Student: How can one small binder suit a surface where greasy side chains sit between charged ones on helices, next to loops that offer mostly polar groups and bare backbone? That is the problem on YbeY, an actinobacterial endoribonuclease, and the starting binder is a nanobody.
Target sequence: MTIEVTNTSGRLVPSDEITSLLTFAMGQLNLNPECDLNVGFIDDDYMTQLHIKWMDEPGSTDVLSFPMDMPENEGDVVTLGDIMISPVFAADQARVAGHSAEDEIYILATHALLHIIGYDHADSAEERVMFALQEKIVENWKNK
Starting nanobody: EVQLVESGGGLVQAGGSLRLSCVASGITSGFFGMAWYRQPPGNERDWVATIVGQFTVYADSVKGRFTVSRDNAKNTLYLQMNSLEPEDTATYYCWDRNNKIWGQGTLVTVSS

Folding the sequences together gives this model.
Amino acid sequence: MTIEVTNTSGRLVPSDEITSLLTFAMGQLNLNPECDLNVGFIDDDYMTQLHIKWMDEPGSTDVLSFPMDMPENEGDVVTLGDIMISPVFAADQARVAGHSAEDEIYILATHALLHIIGYDHADSAEERVMFALQEKIVENWKNK
Amino acid sequence: EVQLVESGGGLVQAGGSLRLSCVASGITSGFFGMAWYRQPPGNERDWVATIVGQFTVYADSVKGRFTVSRDNAKNTLYLQMNSLEPEDTATYYCWDRNNKIWGQGTLVTVSS
Repeated sequence: MTIEVTNTSGRLVPSDEITSLLTFAMGQLNLNPECDLNVGFIDDDYMTQLHIKWMDEPGSTDVLSFPMDMPENEGDVVTLGDIMISPVFAADQARVAGHSAEDEIYILATHALLHIIGYDHADSAEERVMFALQEKIVENWKNK
Repeated sequence: EVQLVESGGGLVQAGGSLRLSCVASGITSGFFGMAWYRQPPGNERDWVATIVGQFTVYADSVKGRFTVSRDNAKNTLYLQMNSLEPEDTATYYCWDRNNKIWGQGTLVTVSS
């Protein structure tokens, strides 16, 4: 299994869909789908601890990503990194945004994968690409 | 060592078309994205288009007129530019995101 999903959040989460989505996303991005990726659904208390420890910021957040290795060649299999999602925080964002908690989680997981492969928000071009890619990936995945 | 060499620039009339090429030397270029940027005379370098995996993304100013594509067998990135306008005048650069390298640039001049 190349994608490991764990859930210590105490909430129902779309674990099978996340595995399917991220496997699909890796293929769409020309990453080997056998690359390892860990996804943790965590409660807000643990997310707060991680947010302080790794970002030096107070409070909870929706998602954190922790990059590890990058393939040198398209066929290489590596450990890409870890993604941590707060389903409680995501559900609140989904309510404000006007879509389902599951849809928000799909967006966040895909967004985190793009962060792991080196996209960020500091450059407006990178941000435009990230937004377009995550939207296209989730849409394509839903329509396959 | 990875190098990027752009070609295909030149002088073209408004409404015309050009196809730019960016040939990469080395095996690993373009895995996690390649892009075209342009630098108009006296201005900063602006993003034009990105190709990553199965996807292409364009700046609003070129969407519908420009097409980026990649030929992996030739290790070449292309930019097809149609309906050119004088504001498209710039030095065009390719960028390999994975290796963090720029090409030398190719000048496109669009006359009115």

Tutor: Residues are numbered straight along each chain. Both the complexes and the verdicts on binding here come from computer modelling, not from experiments. In the starting model, the binder's Arg97, in CDR3, forms a salt bridge with the target's Glu126 and hydrogen-bonds to the backbone of Ile117 and Gly118. In CDR2, Phe55 covers the target's Leu133 and Ile137. In CDR1, Phe31 leans on Asn73 and Glu74, while Phe32 meets Met70 and Pro71.

Student: Take a mutant with three replacements: phenylalanine 31 to threonine, glycine 53 to arginine in CDR2, and arginine 97 to tryptophan. How does it compare with the starting design, our first parent sequence?

Tutor: It is predicted to weaken binding severely, so the parent sequence stays. Thr31 only grazes the target, while Arg53 gains contact with Leu29 and Asn30. Trp97 still touches Glu126 but loses the salt bridge and the backbone hydrogen bonds. A likely factor is that neutral tryptophan cannot pair with an acid, though the three replacements can't be separated.

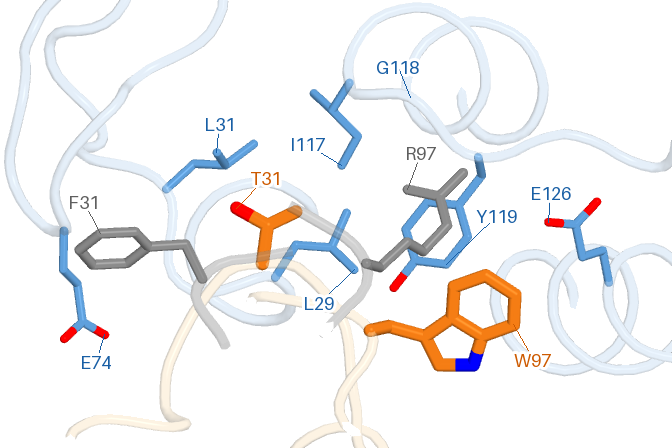
Phenylalanine 31 to threonine and arginine 97 to tryptophan, old side chains gray and new ones orange, near the target's Leu31, Glu74, Tyr119 and Glu126 in blue. Each close-up shows one of several predicted models, with close polar atoms joined by dashes; some don't hold up in repeat predictions, and the text doesn't count them.

Student: From that same parent, what do phenylalanine 31 to tyrosine and glycine 53 to alanine do together?

Tutor: The modelled interaction gets stronger, and this mutant becomes the parent sequence. Tyr31 trades Asn73 and Glu74 for the target's Leu31 and Pro71, and its side chain hydrogen-bonds to the backbone of Pro71. Ala53 now rests on Leu29 and Asn30, which glycine hardly met. Tyrosine's hydroxyl probably helps, since phenylalanine has none, but alanine may share the credit.

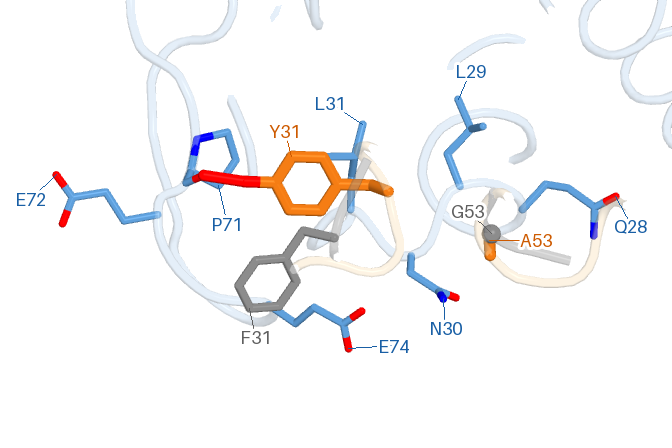
Phenylalanine 31 to tyrosine and glycine 53 to alanine, with the old binder laid onto the new pose, near the target's Leu29, Asn30, Leu31 and Pro71.

Student: Now phenylalanine 55 to tyrosine, alongside arginine 97 to phenylalanine. One adds a hydroxyl, the other removes a charge.

Tutor: Computed binding goes down, and the parent sequence is kept. Tyr55 holds its predecessor's contacts and adds hydrogen bonds to the target's Gln28 and Asn140. Phe97 keeps only Tyr119, losing the salt bridge with Glu126 and the hydrogen bond to Gly118's backbone. Perhaps the lost charge pairing outweighs the new hydrogen bonds, but the pair was tested only together.

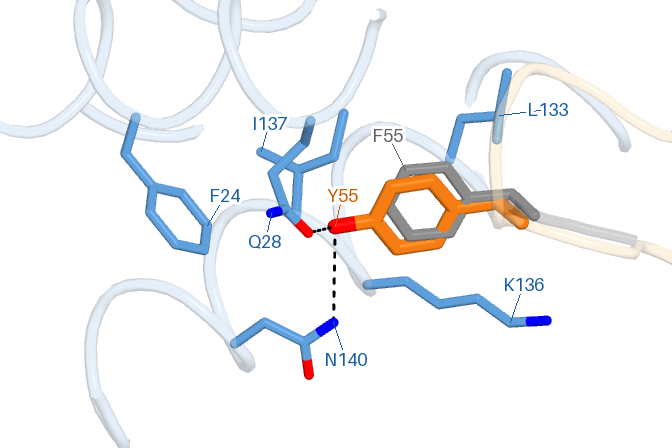
Phenylalanine 55 to tyrosine, near the target's Gln28, Leu133, Lys136, Ile137 and Asn140.

Student: What if position 97 stays polar? This mutant has arginine 97 to glutamine, plus threonine 50 to glycine and valine 52 to proline in CDR2.

Tutor: The modelled interface deteriorates badly, and the parent sequence stands. Gln97 keeps Tyr119 and the hydrogen bond to Gly118's backbone, but not the salt bridge, as an uncharged side chain cannot form one. Gly50 loses the target's Val129, and Pro52 keeps Leu133 but drops Tyr119. A new salt bridge between the binder's Asp46 and the target's Arg128 doesn't rescue it. Any of the three replacements could be contributing.

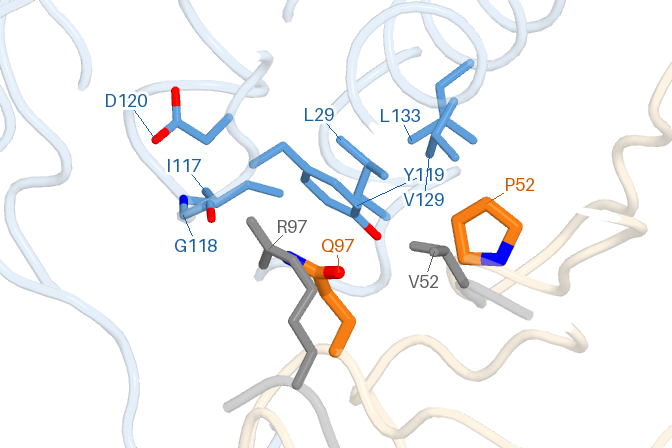
Arginine 97 to glutamine and valine 52 to proline, near the target's Gly118, Tyr119, Val129 and Leu133.

Student: And histidine there? Arginine 97 to histidine comes with glutamine 54 to glycine, in CDR2.

Tutor: That mutant is less likely to bind, by the model, so nothing is carried forward. His97 makes a hydrogen bond to Glu126 but gives up Tyr119 and Gly118's backbone. Gln54 had only light contact with Gln28 and Asn30, and Gly54 has none. The larger loss is at 97, where histidine's shorter reach may matter, though the test doesn't isolate it.

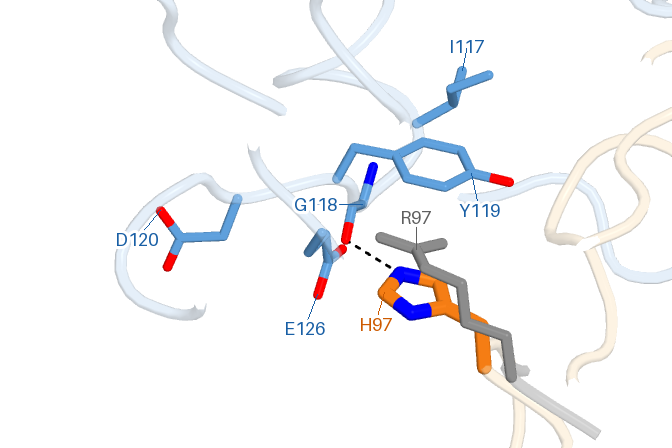
Arginine 97 to histidine, near the target's Gly118, Tyr119 and Glu126.

Student: Back to CDR1: tyrosine 31 to leucine, with glycine 33 to arginine. Does a second arginine help near the target's Tyr119?

Tutor: Binding is predicted to weaken by a large margin; the parent sequence remains. Arg33 does reach Tyr119 and hydrogen-bonds to Ile117's backbone, but the binder's Arg97 loses its own contact with Tyr119. Leu31 has no steady contact, and its side chain cannot hydrogen-bond as tyrosine's did. Either change could be behind the drop.

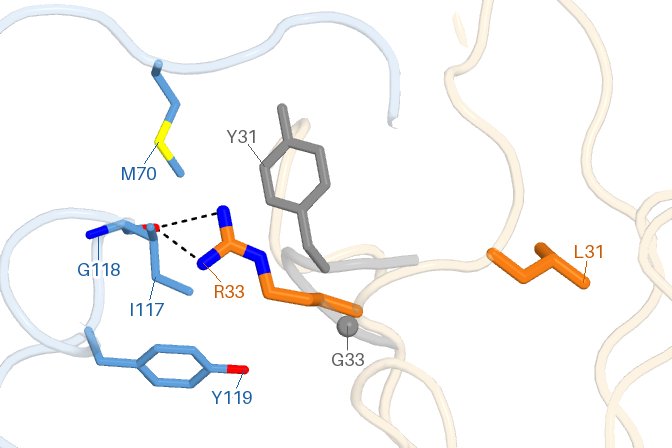
Tyrosine 31 to leucine and glycine 33 to arginine, with the old binder laid onto the new pose, near the target's Met70, Ile117, Gly118 and Tyr119.

Student: The next mutant combines alanine 53 to asparagine, phenylalanine 55 to leucine and, in CDR3, asparagine 99 to serine.

Tutor: The modelled interface improves, giving us a new parent sequence. Asn53 stays on Asn30 and hydrogen-bonds to Gly27's backbone, something alanine's side chain cannot do; that may be part of the gain. Leu55 keeps Leu133, Lys136 and Ile137 while leaving Gln28. Position 99 has no steady contact before or after. Tyr31 loses its hydrogen bond to Pro71, yet Asp46 now pairs with Arg128. The credit can't be divided.

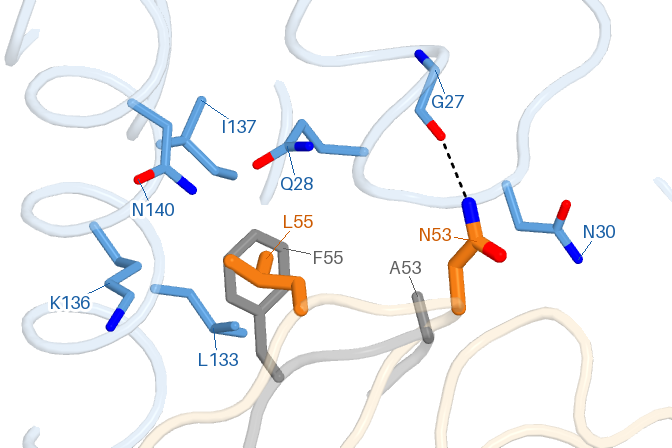
Phenylalanine 55 to leucine and alanine 53 to asparagine, near the target's Gly27, Asn30, Leu133, Lys136 and Ile137.

Student: With that as parent, consider phenylalanine 32 to leucine in CDR1 and threonine 56 to isoleucine in CDR2.

Tutor: This one is more likely to bind, by the model, and becomes the parent sequence. Oddly, the replaced residues touch less: Leu32 keeps Met70 but leaves Pro71, and Ile56 loses a slight contact with Lys136. Their neighbours gain instead. Ser29 hydrogen-bonds to Glu72's backbone, and Tyr31 regains Leu31 and its hydrogen bond to Pro71's backbone. Why these replacements would bring that about, the contacts don't say.

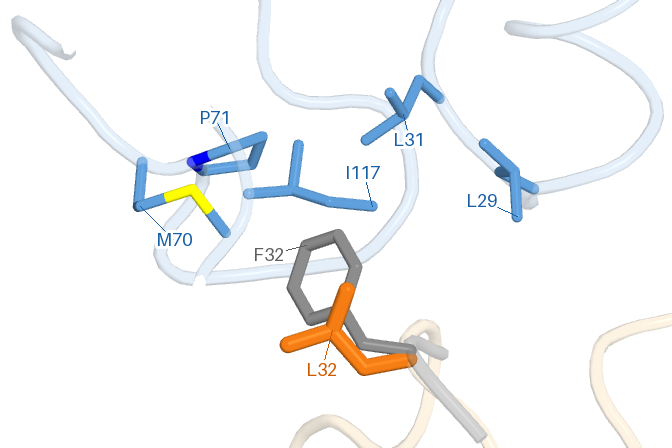
Phenylalanine 32 to leucine, near the target's Leu31, Met70, Pro71 and Ile117.

Student: Could more greasy bulk pay off? Tyrosine 31 to leucine, valine 52 to isoleucine and leucine 55 to tryptophan go in together.

Tutor: Computed binding goes down sharply, so the parent sequence is unchanged. Ile52 adds Tyr119 and Leu133 to its contact with Leu29. Trp55 keeps Leu133 and Lys136 but swaps Ile137 for Gln28 and Asn140. Tyr31 had spanned both loops, from Asn30 to Glu74; Leu31 keeps only Pro71. Losing tyrosine's ring and hydroxyl is a plausible cause, but not an isolated one.

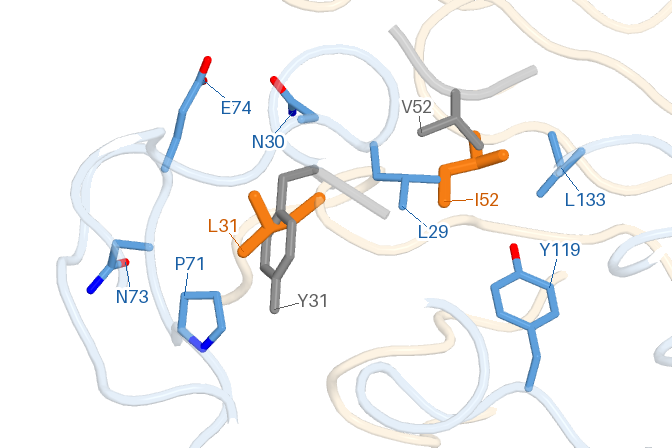
Tyrosine 31 to leucine and valine 52 to isoleucine, near the target's Asn30, Pro71, Asn73, Tyr119 and Leu133.

Student: The target's loop carries Glu72 and Glu74. What about serine 29 to lysine, with tyrosine 31 to glutamine?

Tutor: The modelled interaction gets weaker, and the parent sequence holds. Lys29 lies against Glu72 but no longer hydrogen-bonds to its backbone, as Ser29 did. Gln31 stays near the same loops with only faint contacts, perhaps because it lacks an aromatic ring. The two effects are not separated.

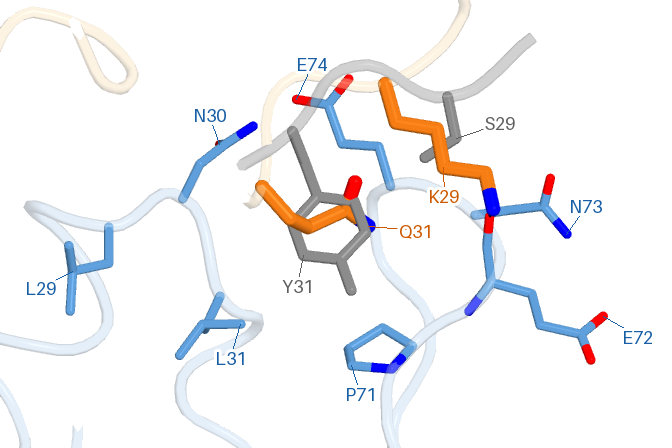
Tyrosine 31 to glutamine and serine 29 to lysine, near the target's Asn30, Pro71, Glu72 and Glu74.

Student: Now reverse the polarity at two places: serine 29 to methionine and leucine 55 to serine.

Tutor: A large loss of binding is predicted, and the parent sequence stays. Met29 finds no steady partner. Ser55 gains a hydrogen bond to Gln28 but abandons Leu133, Lys136 and Ile137; a small polar side chain probably suits that greasy patch poorly. Both positions lose something, so the blame may be shared.

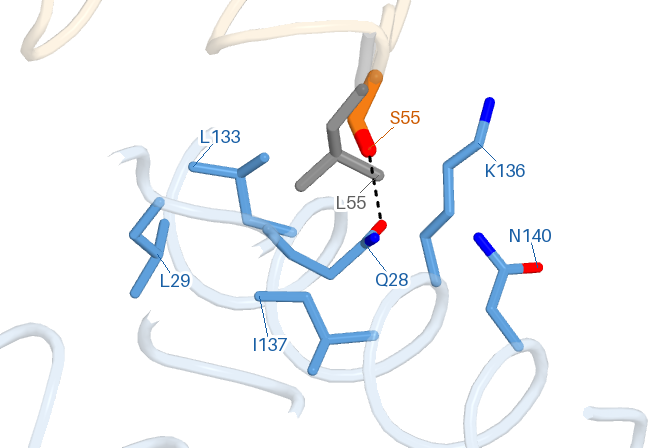
Leucine 55 to serine, near the target's Gln28, Leu133, Lys136 and Ile137.

Student: Suppose 55 goes back to an aromatic, leucine 55 to phenylalanine, while arginine 97 becomes asparagine.

Tutor: The modelled interface is much worse than the parent sequence's, which we keep. Phe55 rests on the same Leu133, Lys136 and Ile137. Asn97 still touches Tyr119 but loses its hydrogen bond to it and the salt bridge with Glu126. The missing charge looks the likelier cause, though Ser29 also loses its hydrogen bond to Glu72's backbone.

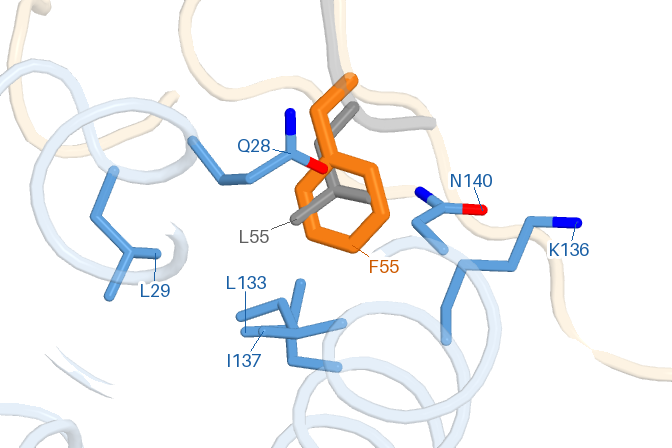
Leucine 55 to phenylalanine, near the target's Gln28, Leu133, Lys136 and Ile137.

Student: Another CDR1 pair: tyrosine 31 to asparagine and leucine 32 to phenylalanine.

Tutor: It is predicted to bind less well, leaving the parent sequence in place. Asn31 has no steady contact, perhaps because it is too small to replace tyrosine's broad ring. Phe32 trades Met70 for Pro71, and Ser29's hydrogen bond disappears too. The model doesn't tell us which replacement matters more.

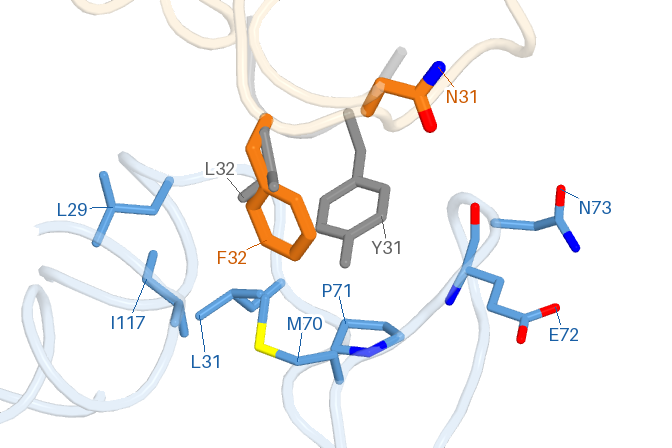
Tyrosine 31 to asparagine and leucine 32 to phenylalanine, near the target's Leu31, Met70, Pro71 and Glu72.

Student: And tyrosine 31 to leucine with asparagine 53 to isoleucine?

Tutor: Computed binding falls, and the parent sequence is retained. Leu31 keeps Pro71 alone. Ile53 still rests on Asn30 but loses the hydrogen bond to Gly27's backbone, which a hydrocarbon side chain cannot make. Both losses fit the result; neither is isolated.

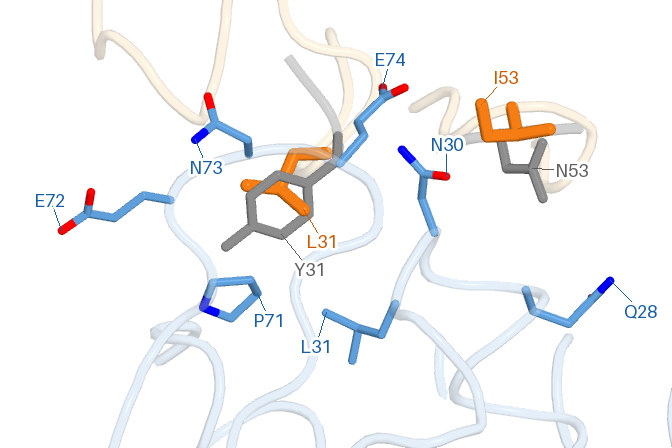
Tyrosine 31 to leucine and asparagine 53 to isoleucine, near the target's Gln28, Asn30, Pro71 and Asn73.

Student: What of acids in CDR1: serine 29 to glutamate, tyrosine 31 to asparagine and leucine 32 to glutamate?

Tutor: The model expects weaker binding, so the parent sequence is not replaced. Glu29 barely meets Glu74, and Glu32 sits near that same acid, where like charges should repel. Asn31 again lacks a steady contact. Repulsion may add to the loss of tyrosine, but the three arrive together.

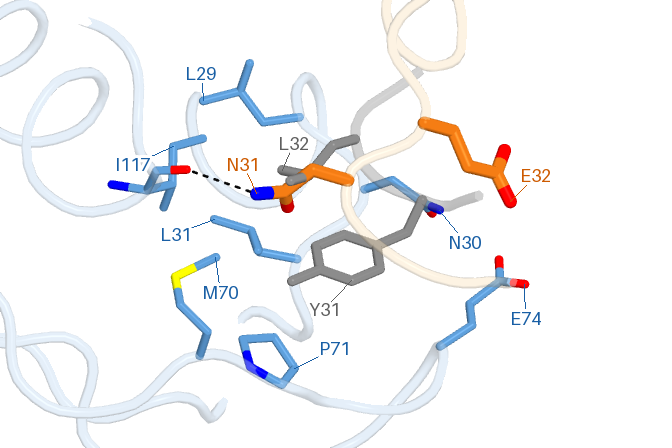
Tyrosine 31 to asparagine and leucine 32 to glutamate, near the target's Asn30, Met70, Pro71 and Glu74.

Student: Which sequence stands as the best overall?

Tutor: The parent sequence set by leucine 32 and isoleucine 56, predicted to bind far better than the starting design. It also carries Tyr31, Asn53, Leu55 and Ser99.
Best design: EVQLVESGGGLVQAGGSLRLSCVASGITSGYLGMAWYRQPPGNERDWVATIVNQLIVYADSVKGRFTVSRDNAKNTLYLQMNSLEPEDTATYYCWDRNSKIWGQGTLVTVSS

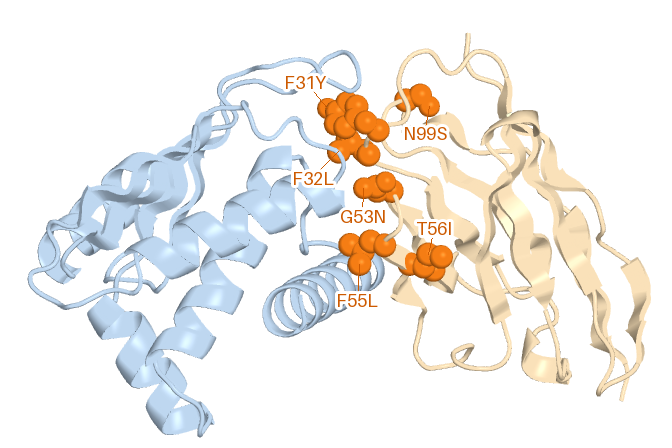
The whole complex, with the target pale blue, the nanobody pale orange and the side chains that differ from the start as orange spheres.

Student: So what does this target want from a binder?

Tutor: The predictions favor arginine at 97, to pair with Glu126 and meet Tyr119; every mutant that lost it scored worse, though always with other replacements. They favor tyrosine at 31, whose ring and hydroxyl serve the two loops; threonine, leucine, glutamine and asparagine all appeared in weaker mutants. Position 55 wants a greasy side chain over Leu133 and Ile137. Leucine sits in the best design and phenylalanine keeps the same contacts, while serine loses them. Asparagine at 53 and serine at 29 suit exposed backbone, at Gly27 and Glu72. Position 32 favors a greasy residue near Met70, with leucine in the best design. What to avoid is an uncharged residue at 97, a small or purely greasy one at 31, and acids facing Glu74. Since every mutant combined replacements, these are well-supported leanings, not proven rules.